Side-chain fit on a helical surface of a sigma-70 family protein

A binder to this site must cover exposed hydrophobic side chains while accommodating the charged and polar groups around them. The target is an RNA polymerase sigma-70 region 2 domain-containing protein, and the binder is a helical minibinder of 88 residues. All structures and effects described here come from computation, not from experiment.

Target sequence: MSDTDLALLHGAQDTPSREPEPPPDFEHLYEQFRLPVYRVVRGIVLDATLAERLTQETFERAYGLRRRRTQESRQVWIYRIAVEVAVRHLHGHWWNRLRLGRLGSSGGRTPGPPGRSAAEDVLFSLSPRLRALVVLAFYARLSNGEIAGTLQLPESVVSVQLEFATEVMRAALTATDQRGGRERL

Starting binder sequence: SEELIELVYKASQAIEIEASTRFASKPGLDYEERAELFREMYEKIDRLLNFFKRRGPKGPKAERLIRYLERLRDIYRRLAEEYEAKAR

Computed backbone of the complex, before any changes:
Amino acid sequence: MSDTDLALLHGAQDTPSREPEPPPDFEHLYEQFRLPVYRVVRGIVLDATLAERLTQETFERAYGLRRRRTQESRQVWIYRIAVEVAVRHLHGHWWNRLRLGRLGSSGGRTPGPPGRSAAEDVLFSLSPRLRALVVLAFYARLSNGEIAGTLQLPESVVSVQLEFATEVMRAALTATDQRGGRERL
Amino acid sequence: SEELIELVYKASQAIEIEASTRFASKPGLDYEERAELFREMYEKIDRLLNFFKRRGPKGPKAERLIRYLERLRDIYRRLAEEYEAKAR
């Protein structure tokens, strides 16, 4: 349990004018999804420190949008915000590099911390969009329909993209095993 | 040749980011707007695919990318046709 996280929810507490504490359902949402959101964001940005910051931003945005949450599941809703935050950050870096004439240089995602696992290396070979697909499908265990809602794409597109990402990852894992010979994940 | 695979893959990603952004903009595109979006995505993917088939390397990576782009193109065509019909 994080007293700082509770204080952030309660201390930022919507108390602009002595309103009640944040609704218990948002505090429960934060506790339920803090770690899953971090892991989804981590799978997209492949940088632990950046993932921590973007997870915090995700919940700050979610709190600001809490009264607009609709009939979709809490899971789809929070992951959509998480993916938007993560992909916008990476896309913003790419766009700024393009504007500054640094097209084709290392794409803002390049210098990850050393010691990235073999699984993370395989994810790095995917685009941020395809990493989001994979992480949502395999870690968060969303259905293709839920992923389509999260990424705001037609479900048929999601299905084809997930099959492609799986083929890319499988080929990369096979190549890693053959190069290493005896190395395992 | 690996560079061309990577370039075409990145181009396809840019097309998909554009598609997602436009599809998500505003609450719900109408049928004509959806038809236009999916027709544009079809045309962009088809052009990219034909370029890659003509200039790209051979081998399993290239074949995997070609199959992916062919399936994606066909989906966008079907979506465009569906919404073009609905907009009539």
């Amino acid at each position: 349990m994080s007293d700082t996280d509770l204080a952030l929810l309660h201390g930022a507490q919507d108390t602009p004018s002595r309103e009640p504490e944040p609704p218990p359902d948002f505090e429960h949402l934060y506790e339920q999804f803090r770690l899953p959101v971090y892991r989804v964001v981590r799978g997209i940005v492949l940088d632990a420190t950046l993932a921590e910051r973007l997870t915090q931003e995700t919940f700050e945005r979610a709190y600001g949008l809490r009264r607009r949450r609709t009939q979709e599941s809490r899971q789809v809703w929070i992951y959509r915000i998480a993916v938007e935050v993560a992909v916008r950050h990476l896309h913003g870096h790419w766009w700024n590099r393009l504007r500054l004439g640094r097209l084709g240089s290392s794409g803002g995602r390049t210098p990850g911390p050393p010691g990235r696992s073999a699984a993370e290396d395989v994810l790095f070979s995917l685009s941020p969009r395809l990493r989001a697909l994979v992480v949502l499908a395999f870690y968060a265990r969303l259905s293709n329909g839920e992923i389509a809602g999260t990424l705001q794409l037609p479900e048929s597109v999601v299905s084809v993209q997930l099959e492609f990402a799986t083929e890319v990852m499988r080929a990369a894992l096979t190549a890693t095993d053959q190069r290493g010979g005896r190395e395992r994940l | 040749s690996e560079e061309l695979i990577e370039l075409v893959y990145k181009a396809s990603q840019a097309i998909e980011i554009e598609a997602s952004t436009r599809f998500a903009s505003k609450p719900g595109l109408d049928y004509e707007e959806r038809a236009e979006l999916f027709r544009e995505m079809y045309e962009k993917i088809d052009r990219l695919l034909n370029f890659f088939k003509r200039r790209g390397p051979k081998g399993p990576k290239a074949e995997r990318l070609i199959r992916y782009l062919e399936r994606l193109r066909d989906i966008y065509r079907r979506l465009a046709e569906e919404y073009e019909a609905k907009a009539r």

Each design is made from, and compared with, the best so far, called the working design. Substitutions are always in the binder, and residues numbered above 88 belong to the target.

The first design combines E16->Y and A24->I in helix 1 with R71->Y in helix 3. E16 hydrogen-bonds to Q161, A24 rests against Q152, and R71 forms a salt bridge with E163. The predicted effect is strongly negative, and no reliable binding mode emerges. Lost polar pairings or added bulk could be responsible.

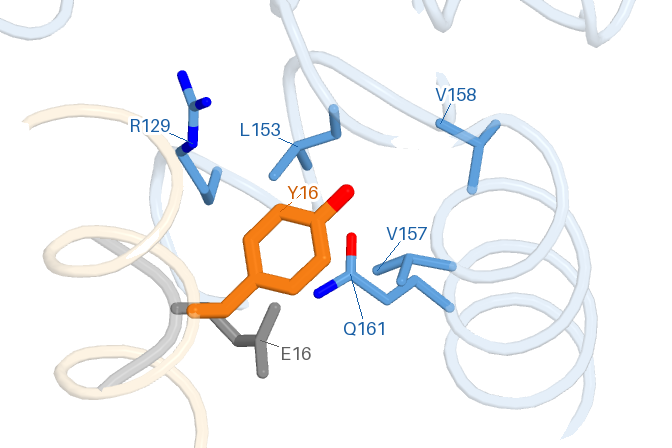
E16->Y overlaid on the earlier pose, with the old side chain gray, the new one orange, and target R129, L153 and Q161 blue. In every panel, a dashed line is a polar contact in that particular model; the text follows the consensus of the predictions, so the two can differ.

R64->F and Y76->I alter helix 3, where R64 lies against F164 and E167, and Y76 against V157. The pair is predicted to be neutral and is not kept. The binder docks differently, with F64 on L98 and I76 grazing V168, so this says little about the original contacts.

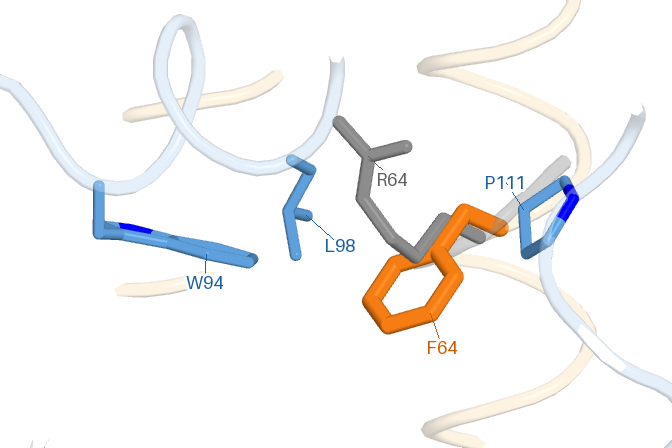
R64->F near target W94, L98 and P111, with the old binder overlaid on the variant's pose.

Q13->E changes a helix 1 residue that hydrogen-bonds to S127, and R71->K changes the partner of E163. Predicted binding is much stronger, and this becomes the working design. E13 keeps the hydrogen bond and also lies against R129, where a negative charge is plausibly welcome. K71 keeps the salt bridge and adds packing on V160. Either substitution could account for the gain.

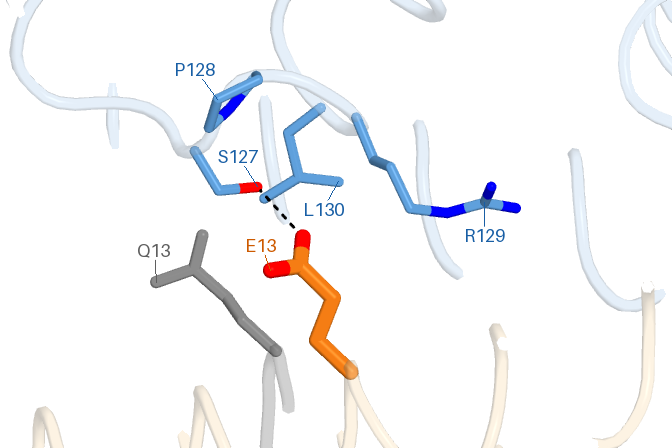
Q13->E beside target S127, R129 and L130.

Y76->L and L79->H replace helix 3 residues that cover V157 and P154, respectively. They are predicted to be strongly deleterious. H79 stays on P154 and hydrogen-bonds to S156, but L76 hardly reaches V157, and binder I75 loses contact with it. New polar contacts apparently cannot make up for thinner hydrophobic cover.

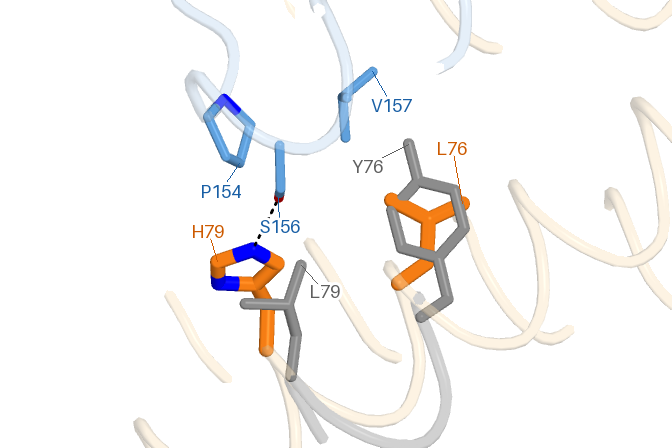
L79->H and Y76->L with target P154, S156 and V157.

The next design carries I17->E and F23->L in helix 1, and I75->V in helix 3. I17 lies against R129, F23 only brushes Q152, and I75 contacts S156, V157 and V160. The combination is predicted to boost binding and becomes the working design. E17 has no lasting partner and V75 keeps S156 and V157, while L23 reaches P154. Elsewhere, binder S20 packs on L153 and E6 pairs with R109. The smaller side chains may allow closer seating, although none is tested alone.

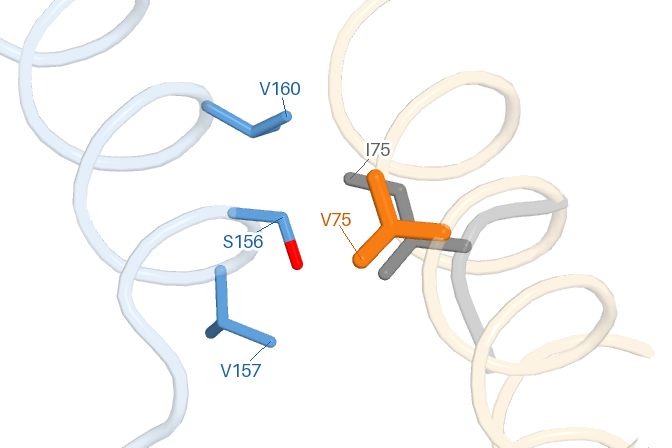
I75->V with target S156, V157 and V160.

Y9->L and S20->G in helix 1 are combined with V75->L. Y9 hydrogen-bonds to S127 and covers L130 and F164, S20 hydrogen-bonds to the L151 backbone and touches L153, and V75 sits on S156 and V157. This is a poorer predicted binder. L75 retains both partners, but L9 keeps only F164 and G20 merely skims Q152, which suggests that the two hydroxyl-bearing side chains were useful.

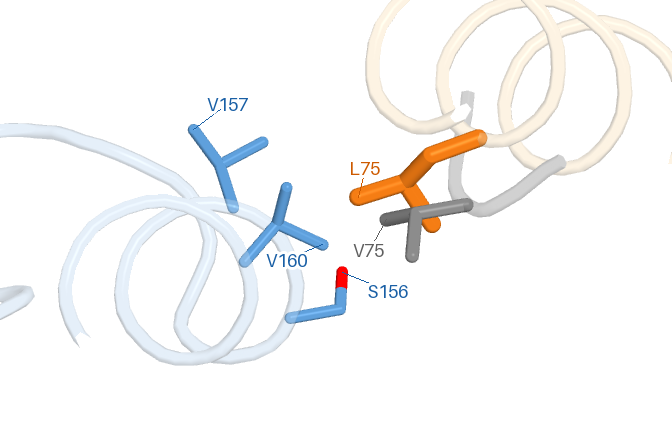
V75->L with target S156, V157 and V160.

E2->A and E6->Q remove charges early in helix 1, where E2 has no stable partner and E6 pairs with R109. The predicted effect is neutral, and the working design stands. Neither new residue holds a contact, so the R109 salt bridge appears dispensable.

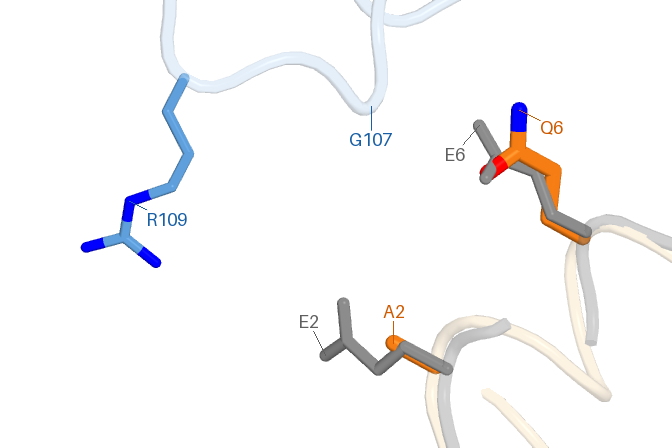
E6->Q and E2->A near target G107 and R109.

In helix 3, R67->Q replaces the salt-bridge partner of E167, and K71->R replaces the lysine on V160 and E163. Predicted binding is essentially unchanged, and neither is adopted. Q67 loses the bridge, while R71 reproduces the lysine's contacts. Either basic residue seems to serve at 71, hinting that E13 drove the earlier gain.

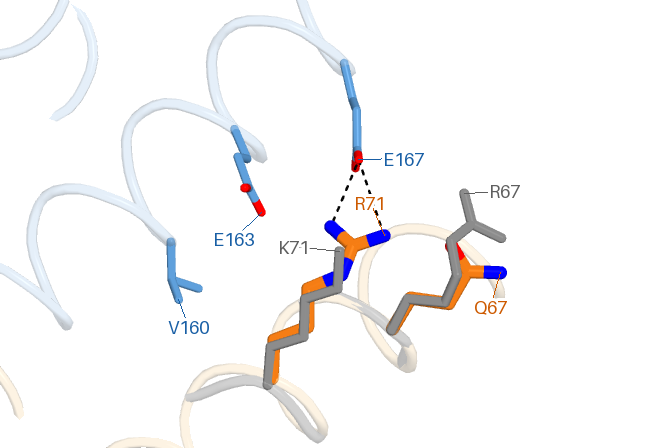
K71->R and R67->Q with target V160, E163 and E167.

E13->W and Y68->W place tryptophans in helices 1 and 3. E13 contacts S127 and R129, while Y68 spans V160, Q161 and F164. The pair is predicted to diminish binding sharply. The binder adopts another orientation, with W13 against L90, H91, S127 and P128, and W68 on F124. One or both rings may be too large for the original arrangement.

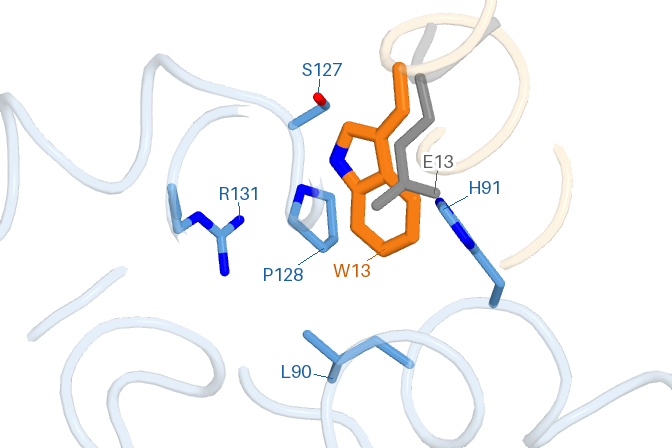
E13->W near target L90, H91, S127 and P128, with the old binder overlaid on the variant's pose.

E13->I again replaces the partner of S127 and R129, now with V75->Y over S156 and V157. Predicted binding is far weaker, with no dependable placement. Isoleucine cannot hydrogen-bond through its side chain, and tyrosine may crowd the space that valine occupies.

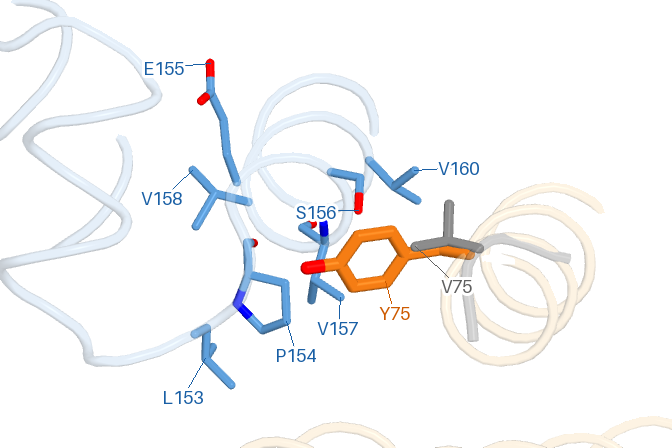
V75->Y overlaid on the earlier pose, near target P154, S156, V157 and V160.

Y68->R and V75->E introduce charges where helix 3 covers V160, Q161 and F164, and S156 and V157, respectively. They are predicted to be highly deleterious, leaving the binding mode uncertain. A likely reason is the cost of stripping water from charged groups against a largely nonpolar surface.

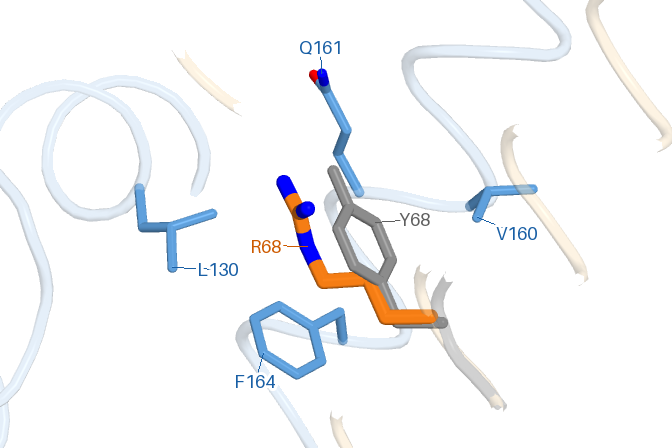
Y68->R overlaid on the earlier pose, near target L130, V160, Q161 and F164.

E2->T, E6->D and R67->L revisit the unpaired E2 and the partners of R109 and E167. This is a much poorer predicted binder. It shifts on the target, with D6 against W94 and neither T2 nor L67 engaged. The contacts do not explain so large a loss, since each salt bridge was removed earlier at little cost.

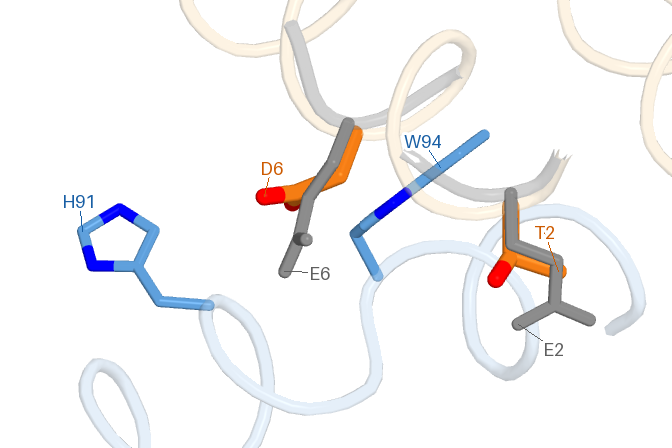
E6->D and E2->T near target H91 and W94, with the old binder overlaid on the variant's pose.

F38->L in helix 2 accompanies Y68->N and L79->F. F38 and L79 both rest on P154, and Y68 covers V160, Q161 and F164. The predicted effect is strongly negative, and no credible complex results. Losing the ring at 68 while reshaping the packing around the proline may disturb both hydrophobic regions at once.

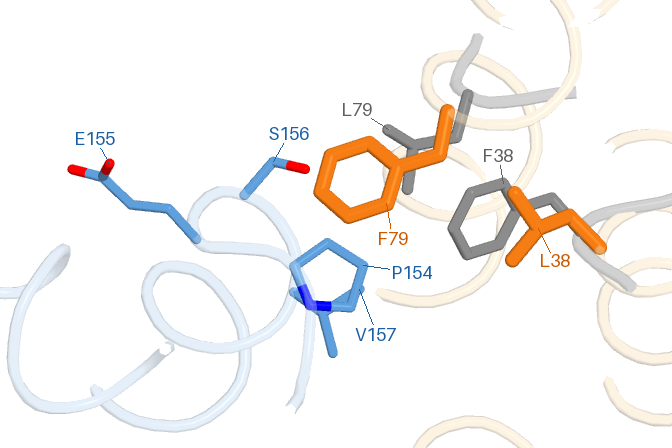
L79->F and F38->L overlaid on the earlier pose, near target P154, S156 and V157.

E6->K reverses the charge facing R109, while L72->F and L79->R alter the helix 3 leucines on V157 and P154. Together they are predicted to diminish binding greatly, and the binder finds no well-defined position. Charge repulsion, crowding at V157 and a charge against the proline are all possible causes.

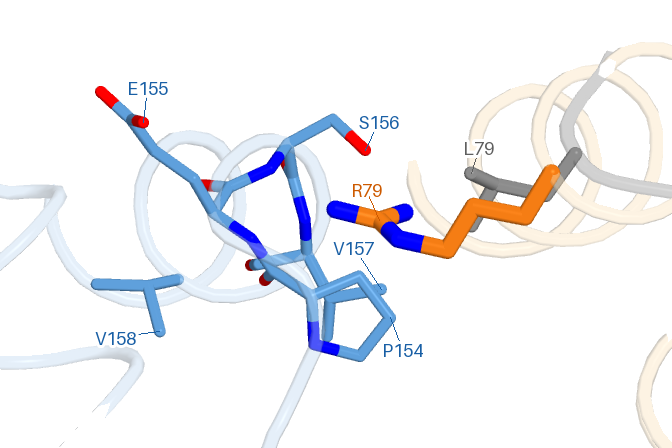
L79->R overlaid on the earlier pose, near target P154, E155 and V157.

S20->L, F38->Y and R64->A involve all three helices. S20 contacts L153 and the L151 backbone, F38 lies on P154, and R64 leans on E167. Predicted binding is weaker. The binder shifts, and although Y38 stays on P154, L20 only grazes Q152 and A64 scarcely meets F164 and E167. Like glycine, leucine at 20 cannot supply the serine's hydrogen bond, which may contribute.

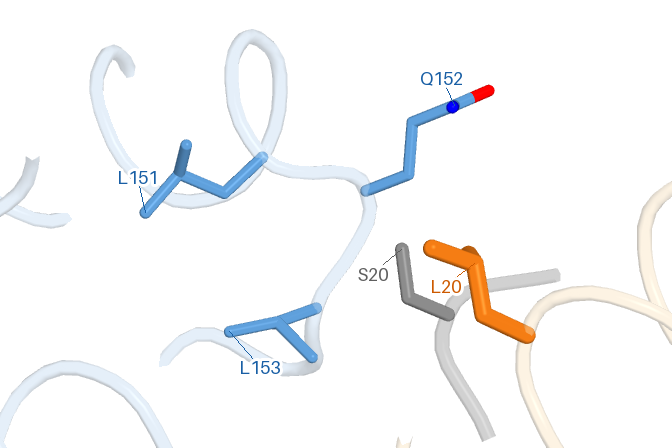
S20->L with target L151, Q152 and L153.

E13->Q, L23->A and K71->R change the residues on S127 and R129, on P154, and on V160 and E163, respectively. The set is predicted to be deleterious. Q13 keeps S127 but not R129, A23 has no lasting contact, and binder S20 loses its partners. R71 retains its contacts and adds a bridge to E167, so the loss more probably arises in helix 1.

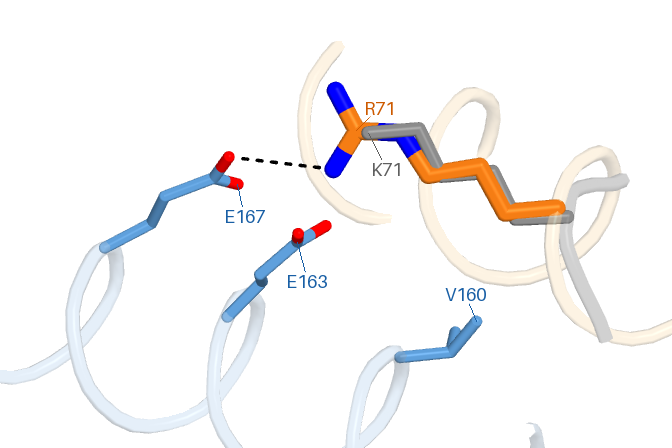
K71->R with target V160, E163 and E167.

E6->D shortens the partner of R109, alongside K71->R at V160 and E163. The pair is predicted to be neutral and is not retained. D6 only brushes L185, while R71 stays on V160 and bridges to E167 in place of E163. Both positions appear tolerant of changes that preserve charge.

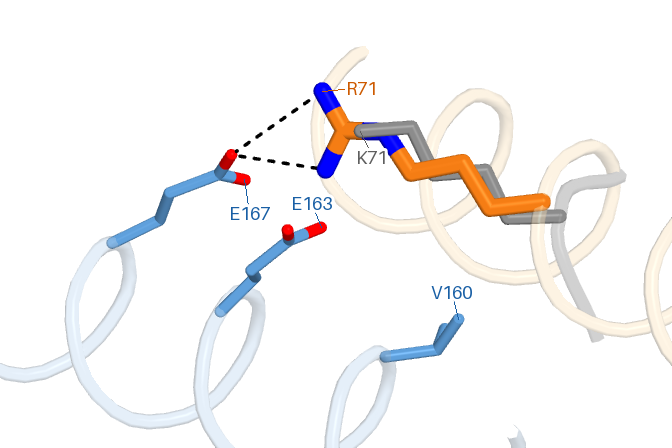
K71->R beside target V160, E163 and E167.

The best design overall is the fifth, which carries Q13->E, I17->E, F23->L, R71->K and I75->V. Its interface is modelled with confidence, and its predicted binding is much stronger than that of the starting design.

Final binder sequence: SEELIELVYKASEAIEEEASTRLASKPGLDYEERAELFREMYEKIDRLLNFFKRRGPKGPKAERLIRYLEKLRDVYRRLAEEYEAKAR

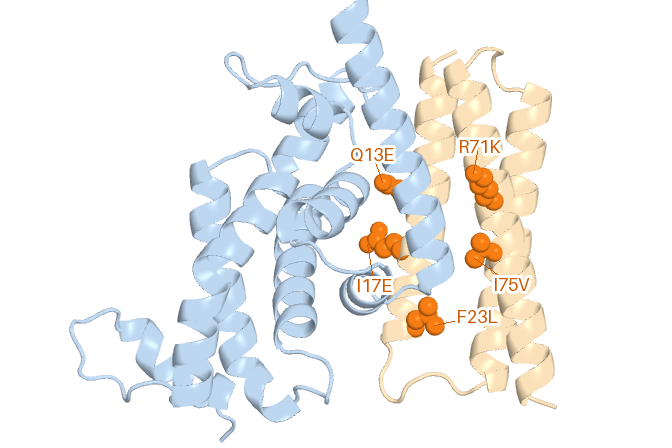
The final complex, with the target pale blue, the binder pale orange, and side chains that differ from the start as orange spheres.

The predictions favor close hydrophobic cover of target P154, V157, V160 and F164, although combined substitutions leave individual contributions uncertain. On the binder, L23, F38 and L79 surround the proline, L72, V75 and Y76 cover V157, and Y9 and Y68 lay aromatic rings on F164. Around this core, the predictions favor glutamate at 13 for target S127 and R129, serine at 20 for the L151 backbone, and lysine or arginine at 71 to cross V160 and reach an acidic partner. The outer salt bridges from binder positions 6 and 67 appear individually optional, and binder K26 remains near the like-charged target R68, an untested liability. The changes to avoid are those found in poorer predicted binders: charged or strongly polar residues at 68, 75 or 79, tryptophan at 13 or 68, larger side chains at 72, 75 or 79, and loss of the hydrogen-bonding groups at 9, 13 and 20.